# Side-chain replacements in a minibinder against an archaeal YggU-family protein

The edge of a β-strand poses a mixed chemical problem for a helical binder. Exposed backbone groups, nonpolar side chains and charges lie close together, and whatever covers them must compensate for the water it displaces. The site examined here, made of strands and adjoining loops, belongs to an archaeal putative ACR of the YggU family. The binder was a helical protein of 94 residues.

Target sequence: MEAIMNALIRTGKKKFGLSFDSENELLIIEITENPEKGKANKEIIKELKKFFKSEIELVSGLKSKKKRIKISLPKQEVLNLLNNTN

Starting binder sequence: ENYYIRKAKKALNRAKKKFEKFKRLFEKYAKNLEEFSKMIEIFKEILKEYEEEIKEAAKLDEEDRKETLEQVGKMIETLMRIIDKNIEEIEKLQ

All structures and changes in binding described here were predicted, and none was measured.

In the starting model, binder helices 2 and 3 lay across the target segment from Glu57 to Lys63 and also reached target Arg68, Lys70 and the N-terminal residues. Each trial made one or more replacements in the parent, meaning the best design up to that point.

## Trial 1: M39W and M75L

With M39W and M75L, predicted affinity for the target fell. In binder helix 2, Met39 had only grazed target Ile4, whereas Trp39 rested against it. In helix 3, Leu75 kept the contacts of Met75 with target Leu58, Val59, Ser60 and Leu62. Binder Lys85 moved against target Glu2, but Ile46 lost target Ser60 and Glu89 lost target Met1. The bulky indole or the branched leucine may have shifted the helices, and neither replacement was kept.

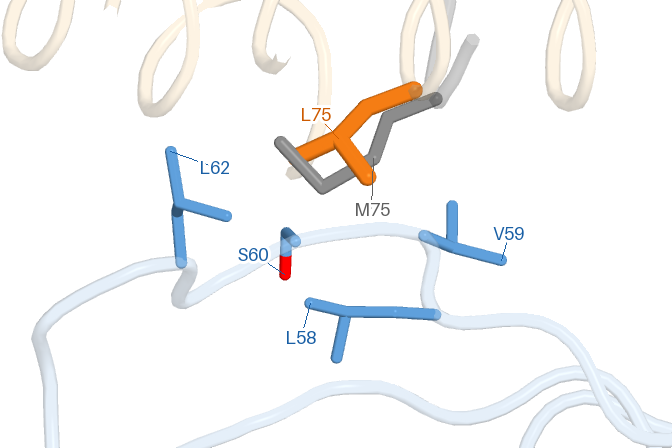
M75L beside target Leu58, Val59, Ser60 and Leu62, with the old side chain in gray, the new one in orange and target residues in blue. These views use one predicted model apiece and draw its polar contacts as dashes; only those that persist from model to model count as bonds in the text.

## Trial 2: A11K, N32D and Q71E

The affinity of the A11K, N32D, Q71E variant was estimated to be close to that of the parent. Binder positions 11, in helix 1, and 32, in a loop, had no lasting contact with the target before or after. In helix 3, Glu71 leaned on target Leu62 as Gln71 had, plausibly through the methylene groups they share. Binder Met39 also settled against target Ile4. The parent was retained.

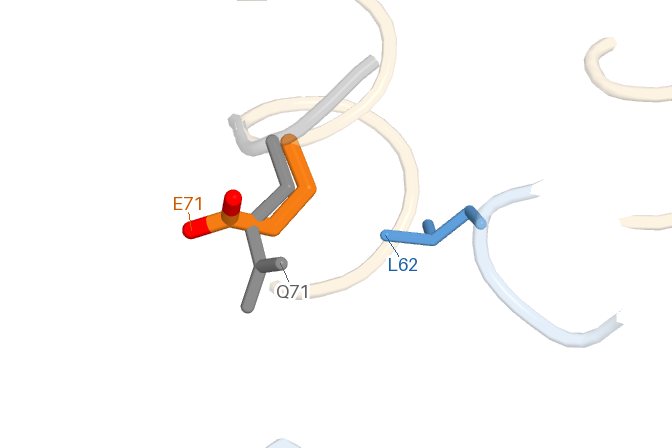
Q71E beside target Leu62.

## Trial 3: E49Y, V72A and E89F

Introducing E49Y, V72A and E89F greatly decreased predicted affinity, and the variant could not be placed reliably on the target. In the parent, Glu49 of helix 2 had hydrogen-bonded to target Ser60 and formed a salt bridge with target Arg68, a pairing that tyrosine cannot reproduce. In helix 3, Val72 had brushed target Leu62 and Glu89 had lain against target Met1. Loss of the Glu49 carboxylate was a plausible cause, though not an isolated one. All three replacements were discarded.

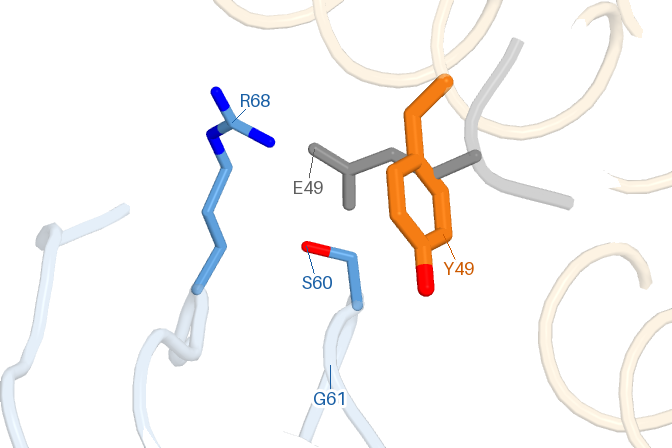
E49Y with target Ser60, Gly61 and Arg68.

## Trial 4: Y50F, L60Q and K85R

When Y50F, L60Q and K85R were introduced, the modelled complex was weaker. Tyr50 of binder helix 2 had hydrogen-bonded to the backbone of target Val59, which Phe50, lacking the hydroxyl, scarcely reached. In helix 3, Arg85 kept the charge of Lys85 but lost its salt bridge with target Glu2 and only skimmed target Met1. Binder loop position 60 stayed marginal to target Lys63. Either lost polar interaction could have accounted for the decline, and the parent stood.

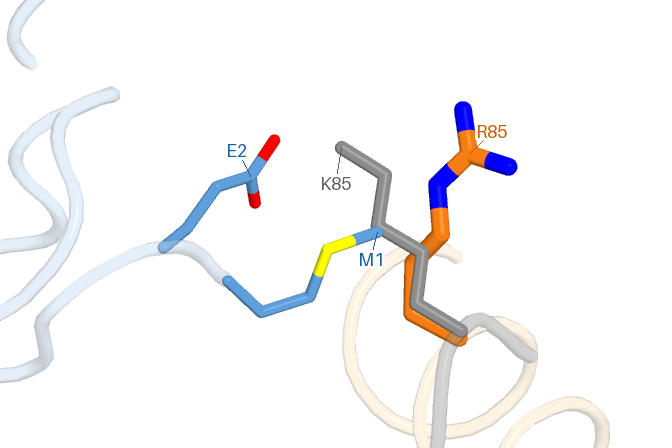
K85R near target Met1 and Glu2.

## Trial 5: N32D

With N32D alone, predicted affinity held steady. Neither the amide nor the carboxylate at this binder loop position engaged the target, so the added charge apparently had nothing to act on. The replacement was not adopted.

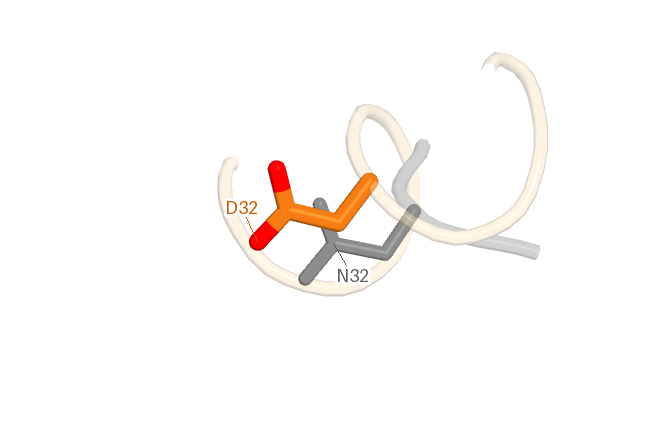
N32D, with no target residue close enough to be drawn.

## Trial 6: V72I

The affinity of the V72I variant was estimated to be higher than that of the parent. Like valine, isoleucine at this helix 3 position made only glancing contact with target Leu62. The changes lay in binder helix 2, where Glu49 closed against target Arg68, Tyr50 against Ser60 and Glu53 against Gly61, while Ile46 drew away from Ser60. The extra methylene may have adjusted how the helices sat together on the target. V72I was carried forward.

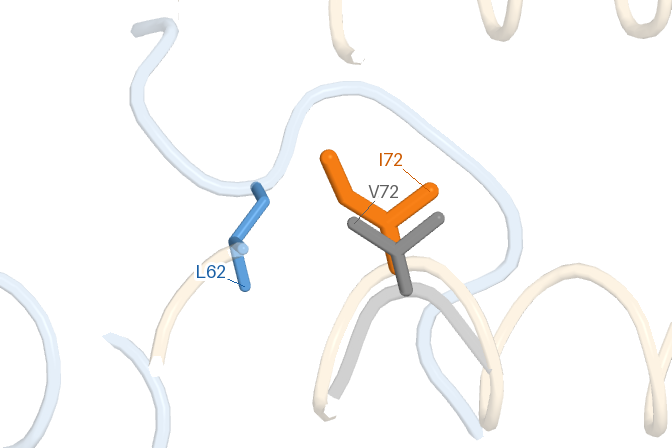
V72I beside target Leu62.

## Trial 7: I46Q

Introducing I46Q sharply decreased predicted affinity and left no dependable model of the complex. Ile46, in binder helix 2, had rested on target Val59 and Arg68. A branched hydrocarbon suits both a valine and the aliphatic stem of an arginine, whereas glutamine probably brought an amide into a place that could not satisfy it. Ile46 was retained.

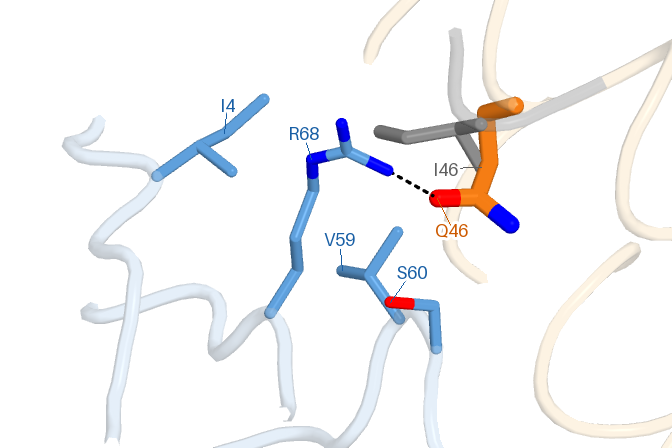
I46Q among target Ile4, Val59, Ser60 and Arg68.

## Trial 8: R65K

When R65K was introduced, the predicted strength of the complex was essentially no different. This helix 3 position kept its positive charge, and neither side chain made persistent contact with the target. The parent was unchanged.

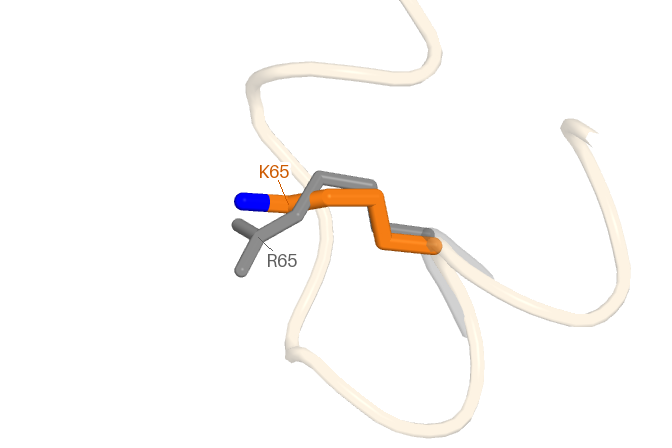
R65K, with no target residue near enough to be shown.

## Trial 9: M39Q, Y50N and T68D

With M39Q, Y50N and T68D, predicted affinity rose. In helix 3, Thr68 had simply touched target Lys63, whereas Asp68 formed a salt bridge with it and also met target Leu62. In helix 2, the smaller Asn50 gave up the contact of Tyr50 with target Ser60 but preserved the hydrogen bond to the Val59 backbone. Gln39 remained peripheral, near target Met1 and Ile4.

Elsewhere, binder Ile46 gained contact with target Ile4, Glu67 with Lys37 and Thr78 with Val59, while Lys85 eased away from Glu2. The new charge pair was an attractive explanation, but the individual contributions were not separated. All three replacements entered the parent.

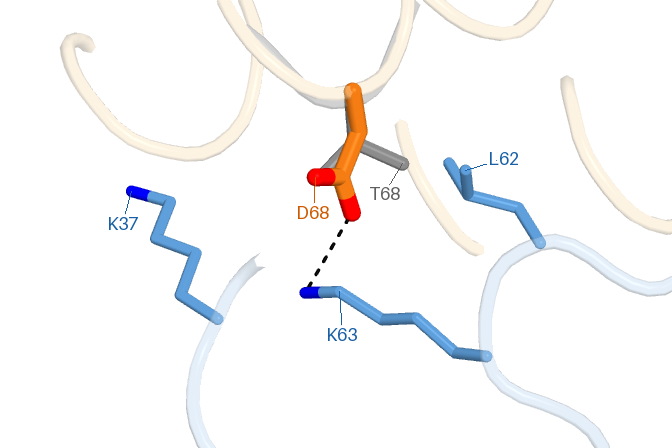
T68D with target Lys37, Leu62 and Lys63.

## Trial 10: N86P

The affinity of the N86P variant was estimated to be about that of the parent. Asn86, late in binder helix 3, had been at the fringe of target Met1, and proline made no stable contact. Binder Gln39 and Leu79 gained contacts with target Met1 and Val59, respectively, while Glu67 and Thr78 loosened from Lys37 and Val59. Proline usually disrupts a helix, but may have been tolerated this near its end. It was not kept.

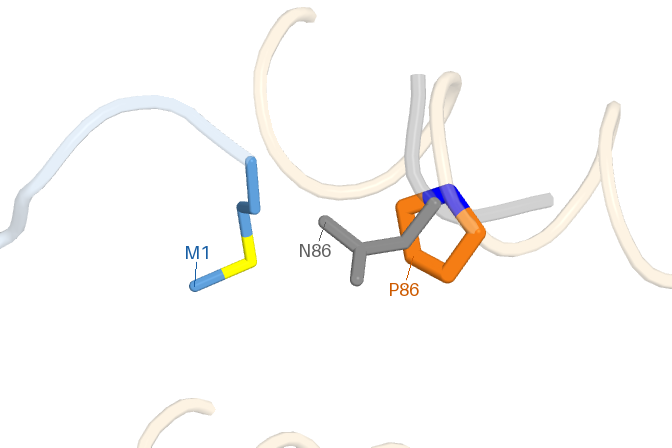
N86P near target Met1.

## Trial 11: E45Y, N50F and E67W

Introducing E45Y, N50F and E67W decreased predicted affinity by a large margin. In helix 2, Tyr45 lay against target Arg68 without the salt bridge of Glu45, and Phe50 lost the hydrogen bond to the target Val59 backbone. In helix 3, Trp67 spread over target Lys37, Gly38 and Leu62 but forfeited the salt bridge of Glu67 with Lys37. Binder Glu49 also loosened from target Ser60 and Arg68, and Ile46 traded target Ile4 for Ser60. Aromatic surface seemed a poor substitute for paired polar groups, and the variant was discarded.

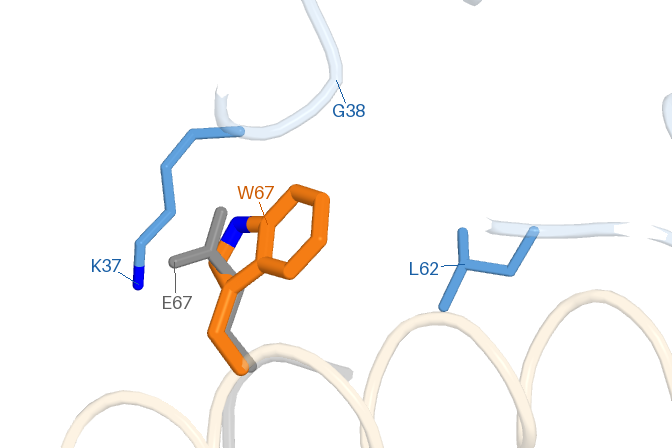
E67W with target Lys37, Gly38 and Leu62.

## Trial 12: E53Q and D68N

When E53Q and D68N were introduced, the modelled complex was much weaker. Gln53, in helix 2, kept the hydrogen bonds of Glu53 to the backbone of target Gly61 and Leu62 and lay closer against Gly61. Asn68, in helix 3, still touched target Leu62 but lost Lys63 and its salt bridge. Binder Gln39 gained contact with target Met1. Because the replacements largely preserved shape, the results pointed to charge, most visibly at position 68, although neutralizing Glu53 could also have mattered. Both acids were retained.

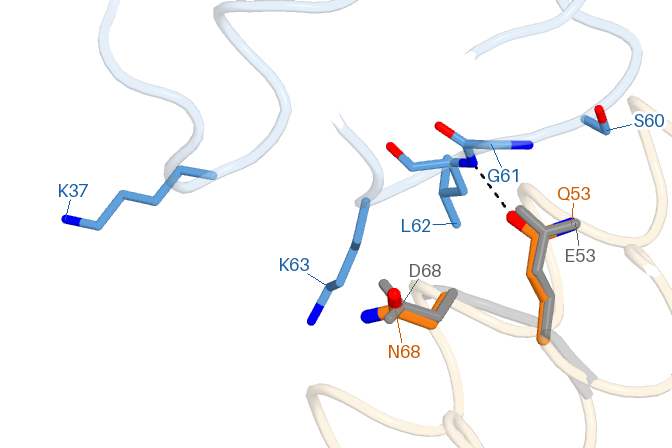
E53Q and D68N with target Lys37, Ser60, Gly61, Leu62 and Lys63.

## Trial 13: E49W

With E49W, predicted affinity fell. Glu49 had linked binder helix 2 to target Ser60 by a hydrogen bond and to target Arg68 by a salt bridge. Trp49 made neither and lay against target Ser64 instead. Binder Glu67 also lost target Lys37, and Leu79 took over from Thr78 at target Val59. This single replacement supported the inference that position 49 suited a carboxylate better than an aromatic ring. Glu49 stayed.

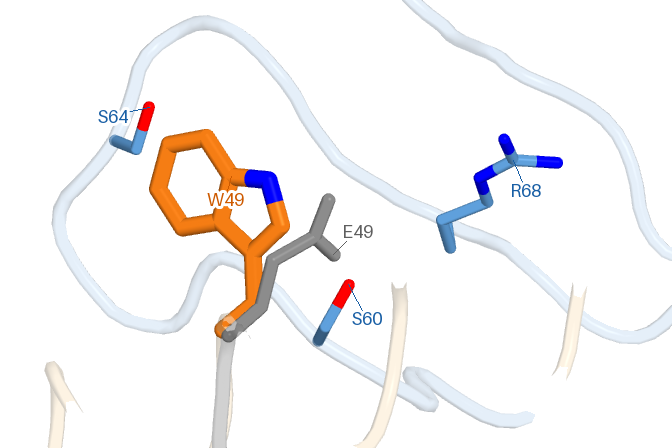
E49W with target Ser60, Ser64 and Arg68.

## Trial 14: T78A

The affinity of the T78A variant was estimated to be similar to that of the parent. Thr78, in helix 3, had hydrogen-bonded to target Glu57 and touched target Val59 and Lys70, whereas alanine kept only a nonpolar contact with Glu57. Binder Arg81 approached the like-charged target Lys70, Lys85 moved against target Glu2, and Glu67 loosened from target Lys37. The hydroxyl may have been dispensable because water or binder Arg81 could satisfy Glu57. The parent was retained.

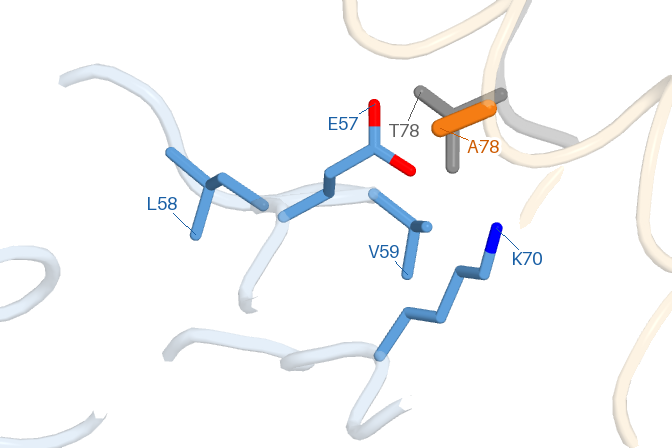
T78A with target Glu57, Leu58, Val59 and Lys70.

## Trial 15: E49Y, L60Y and T78D

Introducing E49Y, L60Y and T78D greatly decreased predicted affinity, and no credible binding arrangement emerged. Tyr49 again removed the carboxylate that had engaged target Ser60 and Arg68. Asp78 put a negative charge where threonine had bonded to target Glu57, which could have been repulsive, and Tyr60 replaced a loop leucine that had hardly met target Lys63. The effects could not be apportioned, and none of the replacements was kept.

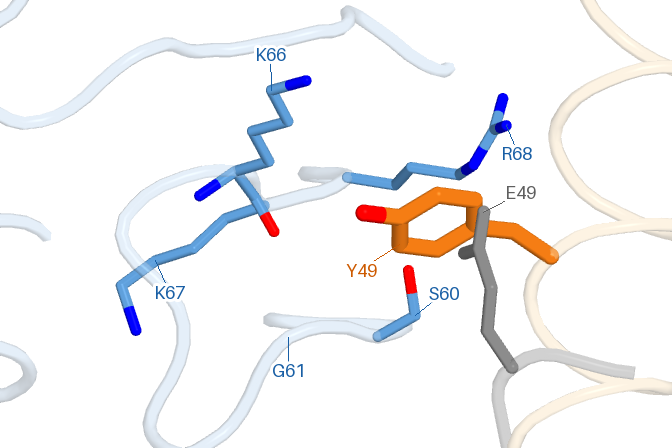
E49Y, with the variant overlaid on the parent's pose, near target Ser60, Gly61, Lys66, Lys67 and Arg68.

## Trial 16: N50M and R81M

When N50M and R81M were introduced, the predicted complex was weaker. Met50, like phenylalanine earlier, could not maintain the hydrogen bond to the target Val59 backbone. In helix 3, Met81 lost the salt bridge of Arg81 with target Glu57 and made no lasting contact in its place. Binder Ile46 and Glu67 also lost target Ile4 and Lys37, respectively, and Lys85 neared the like-charged target Lys70. Either lost polar partner could have explained the result, and the parent stood.

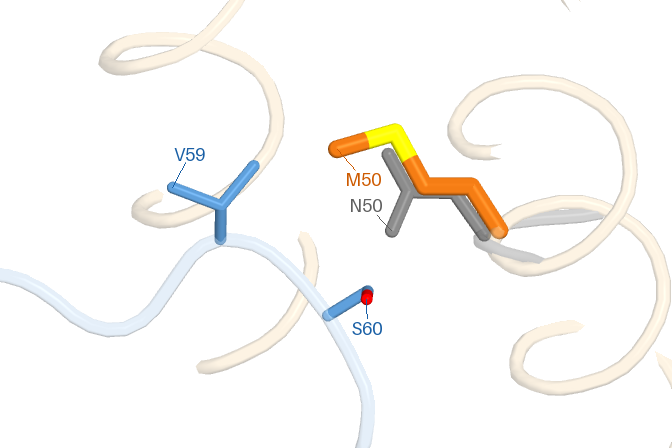
N50M near target Val59 and Ser60.

## Trial 17: E34P and E63K

With E34P and E63K, predicted affinity rose substantially. Neither binder position had steady contact with the target before or after, and binder Glu67 and Thr78 loosened from target Lys37 and Val59, so the contacts did not explain the gain. Pro34 sat at the beginning of helix 2, where proline can stabilize a first turn, and together the replacements made the binder more positive. Either effect remained conjecture. Both replacements were carried forward.

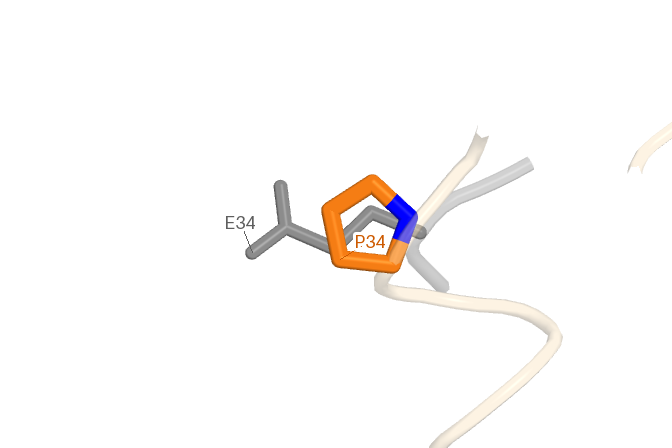
E34P, with no target residue within drawing range.

## The final design

The best design carried E34P, M39Q, Y50N, E63K, T68D and V72I. It was predicted to bind far better than the starting design, with a confidently modelled interface.

Final binder sequence: ENYYIRKAKKALNRAKKKFEKFKRLFEKYAKNLPEFSKQIEIFKEILKENEEEIKEAAKLDEKDRKEDLEQIGKMIETLMRIIDKNIEEIEKLQ

In this model, binder Ile72 and Leu79 rested on target Leu62 and Val59, respectively. Binder Lys38 formed a salt bridge with target Glu25, although it also lay near the like-charged target Lys75.

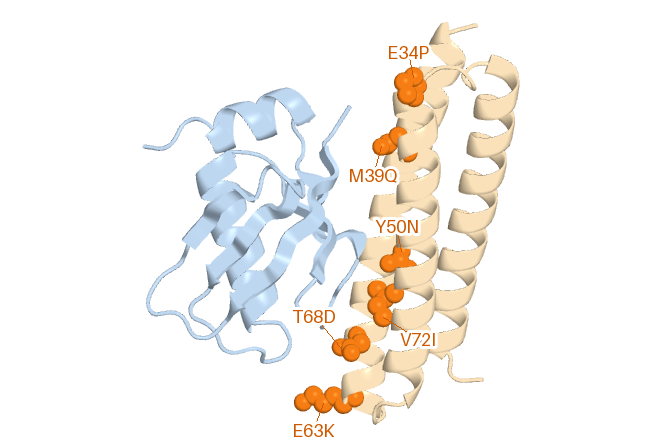
The final complex, with the target in pale blue, the binder in pale orange and side chains that differ from the start as orange spheres.

## What the target wants from a binder

The predictions favored a nonpolar center over target Ile4, Val59 and Leu62, supplied by binder Ile46, Ile72, Met75, Leu79 and Ile82. Single replacements supported a hydrophobic side chain at 46 and isoleucine over valine at 72.

Around that center, they favored matched polar groups: binder Glu45 and Glu49 facing target Arg68, Asp68 facing Lys63, Arg81 facing Glu57 and Lys85 facing Glu2. They also favored hydrogen bonds to the target backbone, from asparagine or tyrosine at binder position 50 to Val59 and from Glu53 to Gly61 and Leu62. Among these preferences, only Glu49 was tested alone. Binder positions 32, 65 and 86 tolerated the changes tried, as did 78 with alanine, and Pro34 with binder Lys63 was favored for reasons the contacts did not reveal.

The predictions argued against a polar residue at binder position 46, aromatic or neutral substitutes for the paired acids, and side chains at 50 that cannot hydrogen-bond.